# Mutating a minibinder against an acyl-CoA-binding protein-like target

The target was an acyl-CoA-binding protein-like sequence from Percomorphaceae.

Target sequence: MSCFQDLLNQQSEGAAESCHFHTAVMNESFEKAVEEVKNLKQRPGYGDLGEIYGLYKQATVGDVNIGRPSIFDLPGRGKWDSWERRKGLGKDEAKVAYVELVEDLKIKYGI

Starting binder: MSLEEKIEELYKEFERALFWLAIQAEMDGMSPEEYQRMVDEIIREFEEMLDELLSSAKKKKKKQ

Structure prediction before any mutation:
Amino acid sequence: MSCFQDLLNQQSEGAAESCHFHTAVMNESFEKAVEEVKNLKQRPGYGDLGEIYGLYKQATVGDVNIGRPSIFDLPGRGKWDSWERRKGLGKDEAKVAYVELVEDLKIKYGI
Amino acid sequence: MSLEEKIEELYKEFERALFWLAIQAEMDGMSPEEYQRMVDEIIREFEEMLDELLSSAKKKKKKQ
């Protein structure tokens, strides 16, 4: 998103370099958040777990690309529903949302 | 809490445990065999807790 804004501003020198730097910092923040969520001191509530998974898949894969699992795979359906809710969100937007989510979860559940 | 409410809470905890396990298994690349072992353990723990809950309710009725 910010990279797109920079590219639209044709008077901005180093727009391509700024876009690259911004992307690298965002990816590092995302990777840190992925590790931190594994170390929360309390198991998150069901809704928060769905947010963790849905944003993770949207950020790493993009839009849901499989069919809804069988009713006999209830955890799999929960995962799929959480991912499907994020359909249409760009990967970079999902990474930002994921980082913000994990910061809130660290406050709520402890790290 | 009523017995029914305690049972409902136990089911909610069981569902949450299975859901978190499924998420961690995918994020950590857990083998299918390890995943199944952990699912089986969660089921066993749930069944034990449910049995204890029902047994405890039965003992209270007898002592009245």

All structures and effects described here were computed by modelling and comparing complexes, and none was measured.

## R16→A

Under R16→A, in the binder's first helix, predicted affinity for the target went up. The arginine had hydrogen bonded to the backbone of target R43 and P44, but it also held a positive charge beside R43. Alanine only grazed target R43, Y46 and L49, while binder E13 gained a salt bridge and a backbone hydrogen bond to R43. Trading repulsion for attraction probably outweighed the lost bonds. This design became the baseline.

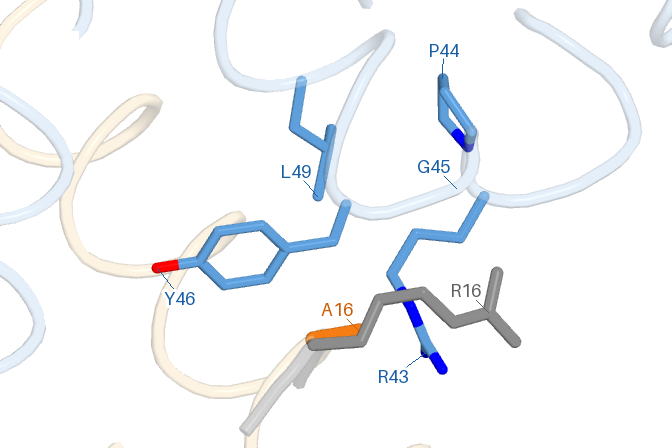
R16→A, with the old side chain in gray, the new one in orange, and target R43, P44, G45, Y46 and L49 in blue. Each close-up shows one of several predicted models, with close polar atoms joined by dashes; the discussion ignores those that don't recur across predictions.

## A16→Y

By the model's reckoning, the A16→Y design bound about as well as the baseline. Tyrosine lay against target R43, P44, Y46 and L49 and hydrogen bonded to the P44 backbone. However, target R43 lost its backbone hydrogen bond with binder E13 and its packing with binder W20. Gains and losses may have cancelled, and A16 stayed.

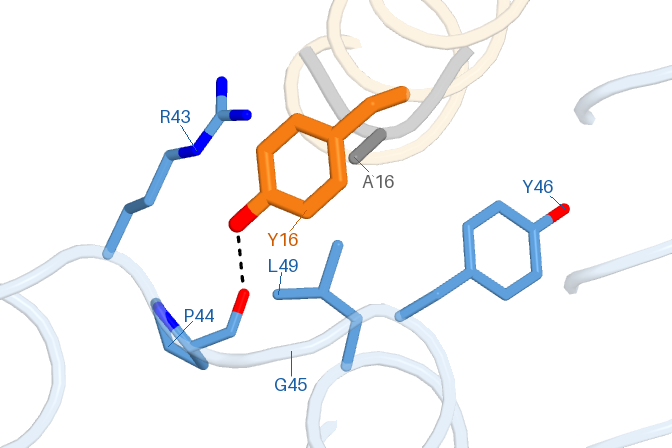
A16→Y beside target R43, P44, Y46 and L49.

## A22→R

With A22→R introduced into the first helix, the binder's predicted affinity fell sharply. Alanine had rested against target K79, whereas the mutant could not be placed reliably on the target. A long, positive side chain may have both crowded and repelled that lysine.

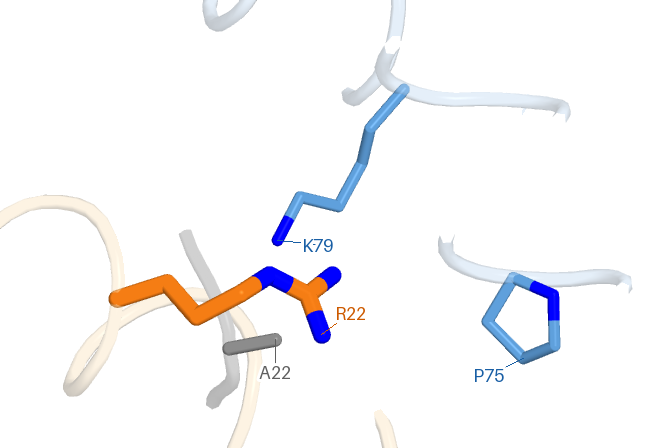
A22→R with target P75 and K79.

## A22→Y

For A22→Y, the computed verdict was a strong destabilization of binding. Again, no dependable arrangement of the complex emerged. Because tyrosine is uncharged, bulk was the simpler explanation for both results at this position, and A22 was retained.

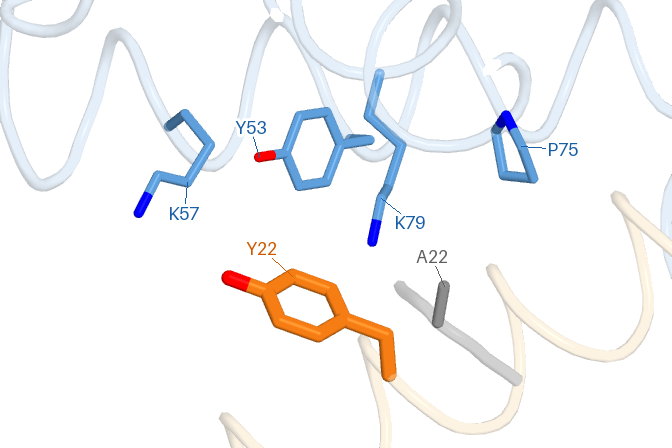
A22→Y with target Y53, K57, P75 and K79.

## W20→F

The W20→F design's affinity appeared, in the prediction, far lower than the baseline's. Phenylalanine met target R43 and L49 from the first helix, as tryptophan had. Elsewhere, binder E13 lost its backbone hydrogen bond to target R43, and binder A22 left target K79. The smaller ring may have filled the site less well, although the contacts did not fully explain so large a loss.

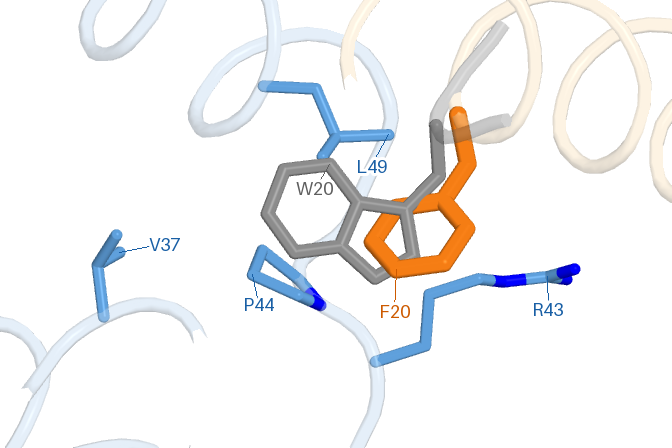
W20→F among target V37, R43, P44 and L49.

## Q24→R

Under Q24→R, modelled affinity went up. Glutamine, in the first helix, had made no lasting contact, whereas arginine packed against target K38. Binder A22 meanwhile lost its contact with target K79. Arginine's longer reach may have helped, but a contact between two positive residues did not readily explain the gain. The new baseline carried both R16→A and Q24→R.

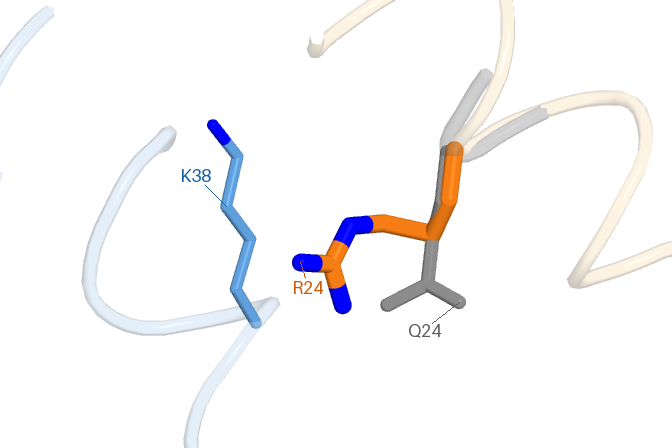
Q24→R beside target K38.

## E26→D

The model judged the E26→D design a weaker binder than the baseline. From the first helix, glutamate had hydrogen bonded to target Y53 and formed salt bridges with target K57 and K79. Aspartate kept the links to Y53 and K79 but lost K57, probably because it is one methylene group shorter.

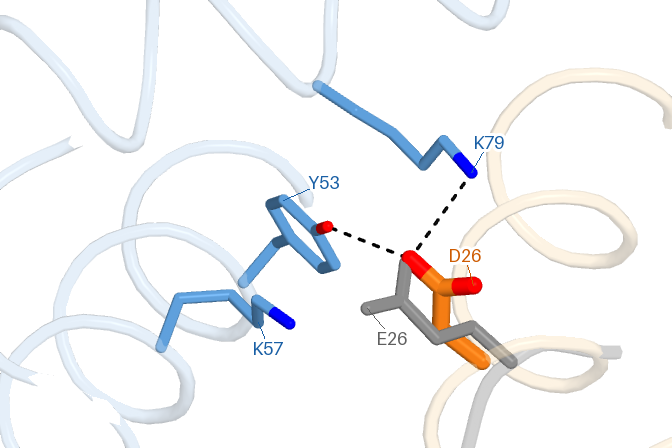
E26→D with target Y53, K57 and K79.

## S55→E

With S55→E introduced, computed affinity held steady. Neither residue at this second-helix position made sustained contact with the target, so the added charge had no evident partner there. The mutation was not kept.

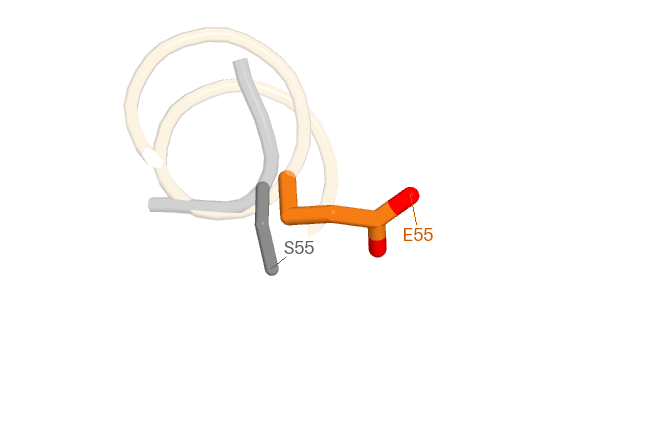
S55→E, with no target residue near enough to draw.

## F19→L

The F19→L mutation was predicted to destabilize binding. Phenylalanine had extended from the first helix to target Y46, L49 and G50 on one side and G78 and K79 on the other. Leucine retained only Y46 and L49. Glycines leave room for a flat ring to lie close to a helix backbone, a fit that branched leucine presumably could not reproduce.

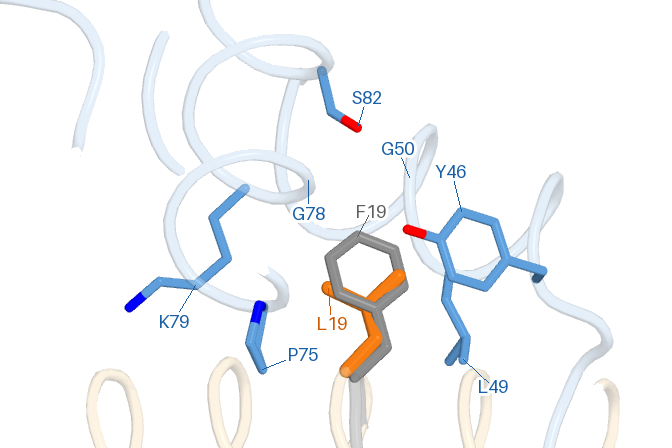
F19→L among target Y46, L49, G50, G78 and K79.

## R24→W

Compared with the baseline, the R24→W design appeared to have much lower modelled affinity. Tryptophan kept the contact with target K38 and added target V37 and L49, but binder E13 lost its backbone hydrogen bond to target R43. The rigid ring may have shifted the helix at a cost that extra packing could not repay.

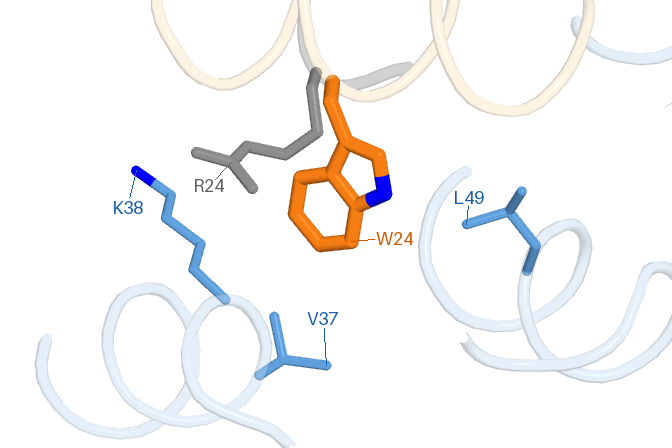
R24→W with target V37, K38 and L49.

## A16→L

Under A16→L, expected affinity went down. Leucine pressed against target R43, G45, Y46 and L49, a surface alanine had only brushed. Size alone could not explain the loss, since the larger tyrosine had been tolerated. Perhaps filling this space carried a cost that tyrosine offset with its hydrogen bond and leucine could not.

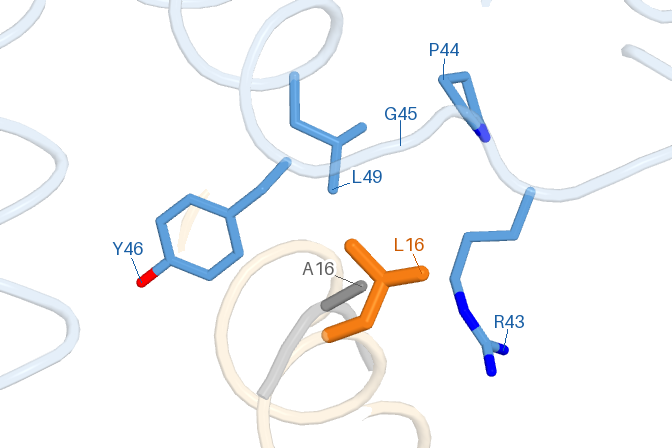
A16→L beside target R43, G45, Y46 and L49.

## L53→I

By the model's estimate, the L53→I design was about as good a binder as the baseline. Neither isomer engaged the target from this site in the second helix, and the binder kept L53.

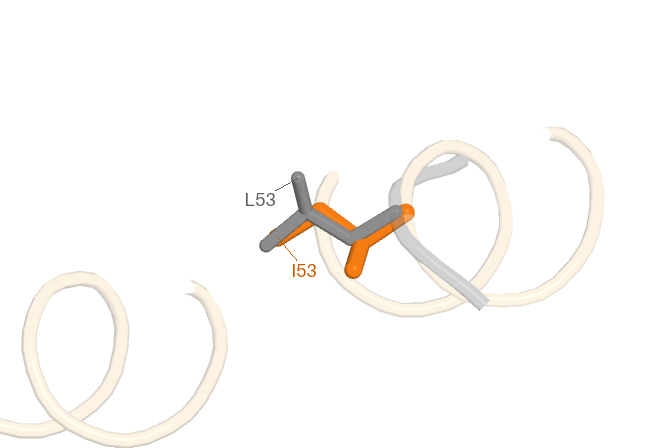
L53→I, with no target residue close enough to show.

## A17→E

With A17→E in the first helix, predicted affinity fell. Alanine had scarcely reached target R43, whereas glutamate packed against it and formed a salt bridge. However, binder E13 lost its backbone hydrogen bond to that arginine, and binder R24 lost contact with target K38. The new carboxylate may have competed with E13 and disturbed a better arrangement.

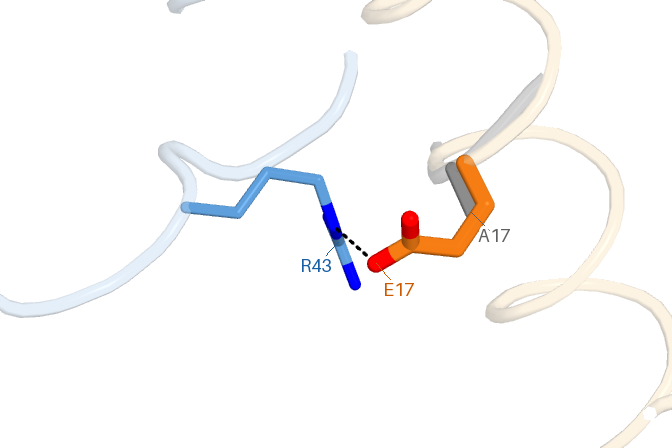
A17→E beside target R43.

## R24→D

The computed verdict on R24→D was that it greatly destabilized binding. Arginine had leaned on target K38, but the aspartate design had no trustworthy placement from which to read contacts. A charge opposite to the lysine's was evidently not enough. Aspartate's short reach and low helix propensity may have contributed, and R24 stayed.

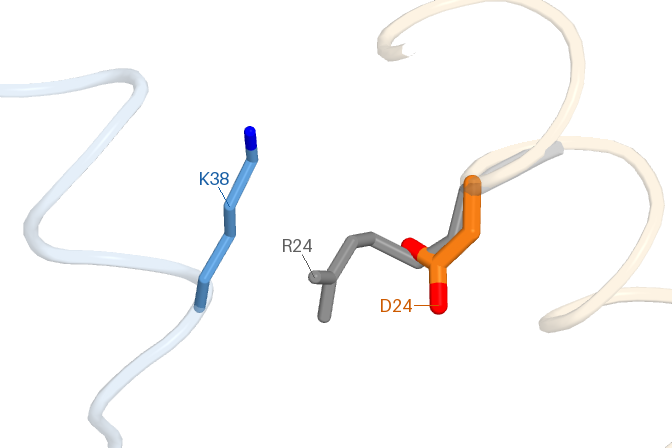
R24→D beside target K38.

## E26→L

Predicted affinity for the E26→L design appeared far below the baseline's. Leucine touched target Y53 and Y56, but gave up the hydrogen bond to Y53 and the salt bridges with target K57 and K79. Packing by binder F19 and I23 also shifted. Together with the milder loss from aspartate, this suggested that the site called for both negative charge and sufficient length.

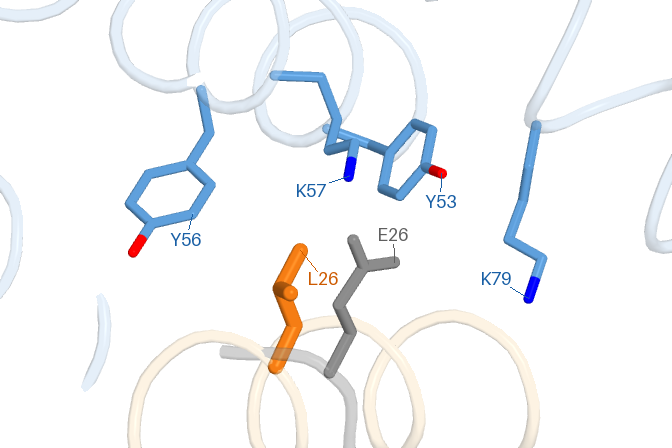
E26→L among target Y53, Y56, K57 and K79.

## E15→L

Under E15→L, modelled affinity held steady. Leucine only skimmed target Y46 from the first helix, just as glutamate had, suggesting that charge mattered little here. The baseline was unchanged.

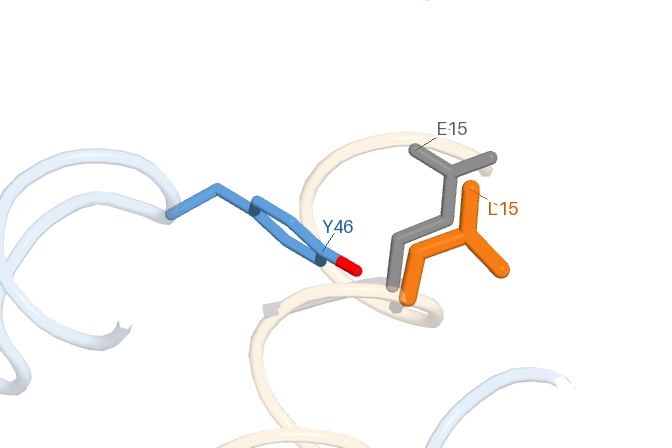
E15→L near target Y46.

## M27→Y

The model rated the M27→Y design a much weaker binder than the baseline. Methionine, late in the first helix, had rested on target Y56. Tyrosine also reached target V34, V37 and K38 and hydrogen bonded to target Y98. Yet binder E26 lost its hydrogen bond to target Y53, and binder F19 and I23 parted from target G78 and K79, respectively. Accommodating the ring probably displaced these established contacts.

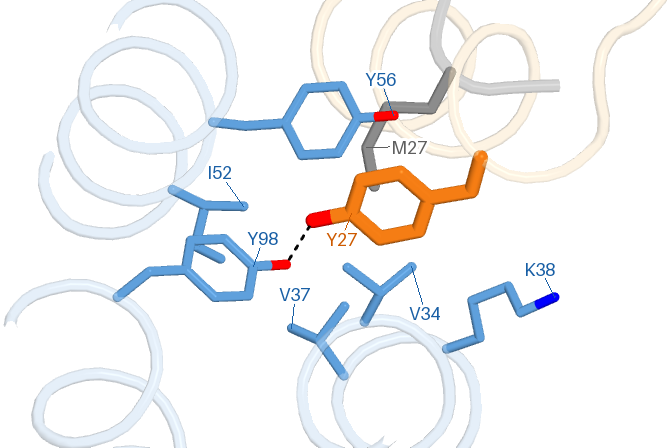
M27→Y among target V34, V37, K38, Y56 and Y98.

## E15→A

With E15→A introduced, computed affinity stayed about level. Alanine settled against target Y46, which glutamate had only grazed, without evident benefit. As with leucine, the position seemed peripheral, and E15 was retained.

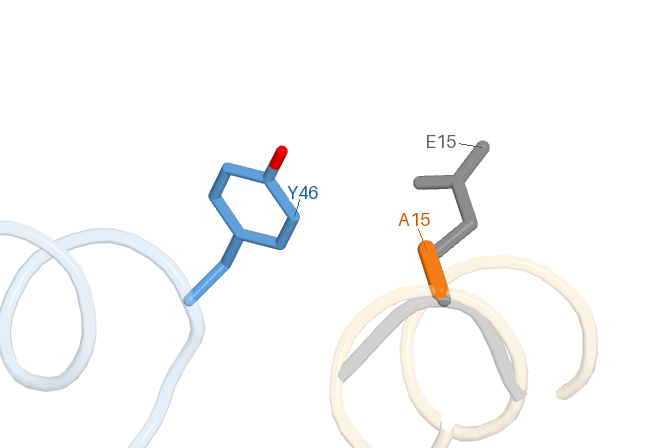
E15→A near target Y46.

## The final design: R16→A and Q24→R

The best design carried R16→A and Q24→R. Its interface was modelled with confidence, and it was predicted to bind far better than the starting binder.

Final binder: MSLEEKIEELYKEFEAALFWLAIRAEMDGMSPEEYQRMVDEIIREFEEMLDELLSSAKKKKKKQ

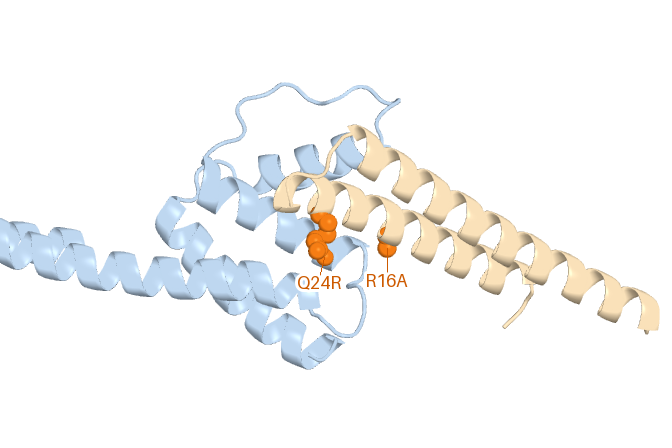
The final complex, with the target in pale blue, the binder in pale orange, and the side chains of binder A16 and R24 as orange spheres.

## What this target wants from a binder

The predictions favored an interface carried by the binder's first helix. At its hydrophobic center, binder F19 spanned the surface from target Y46 to K79, and binder W20 covered target R43 and L49, with both aromatics preferred over smaller replacements. Binder I23, never mutated, lay against target L49, Y53 and K79, while flexible binder M27 rested on target Y56.

Around this center, the predictions favored acidic residues placed to meet the target's positive charges. Binder position 26 needed glutamate's charge and reach to join target Y53, K57 and K79. Binder E13 and D28 paired with target R43 and K38, respectively, although neither was varied. Arginine was the best residue tried at binder position 24, and alanine suited positions 16, 17 and 22. Binder positions 15, 53 and 55 tolerated the mutations tried.

The binder changes to avoid, by these predictions, were arginine or leucine at 16, glutamate at 17, bulk at 22, tryptophan or aspartate at 24, tyrosine at 27, smaller side chains at 19 or 20, and a shorter or uncharged one at 26. Added contacts often brought no predicted benefit when they came at the expense of those already holding the helix in place.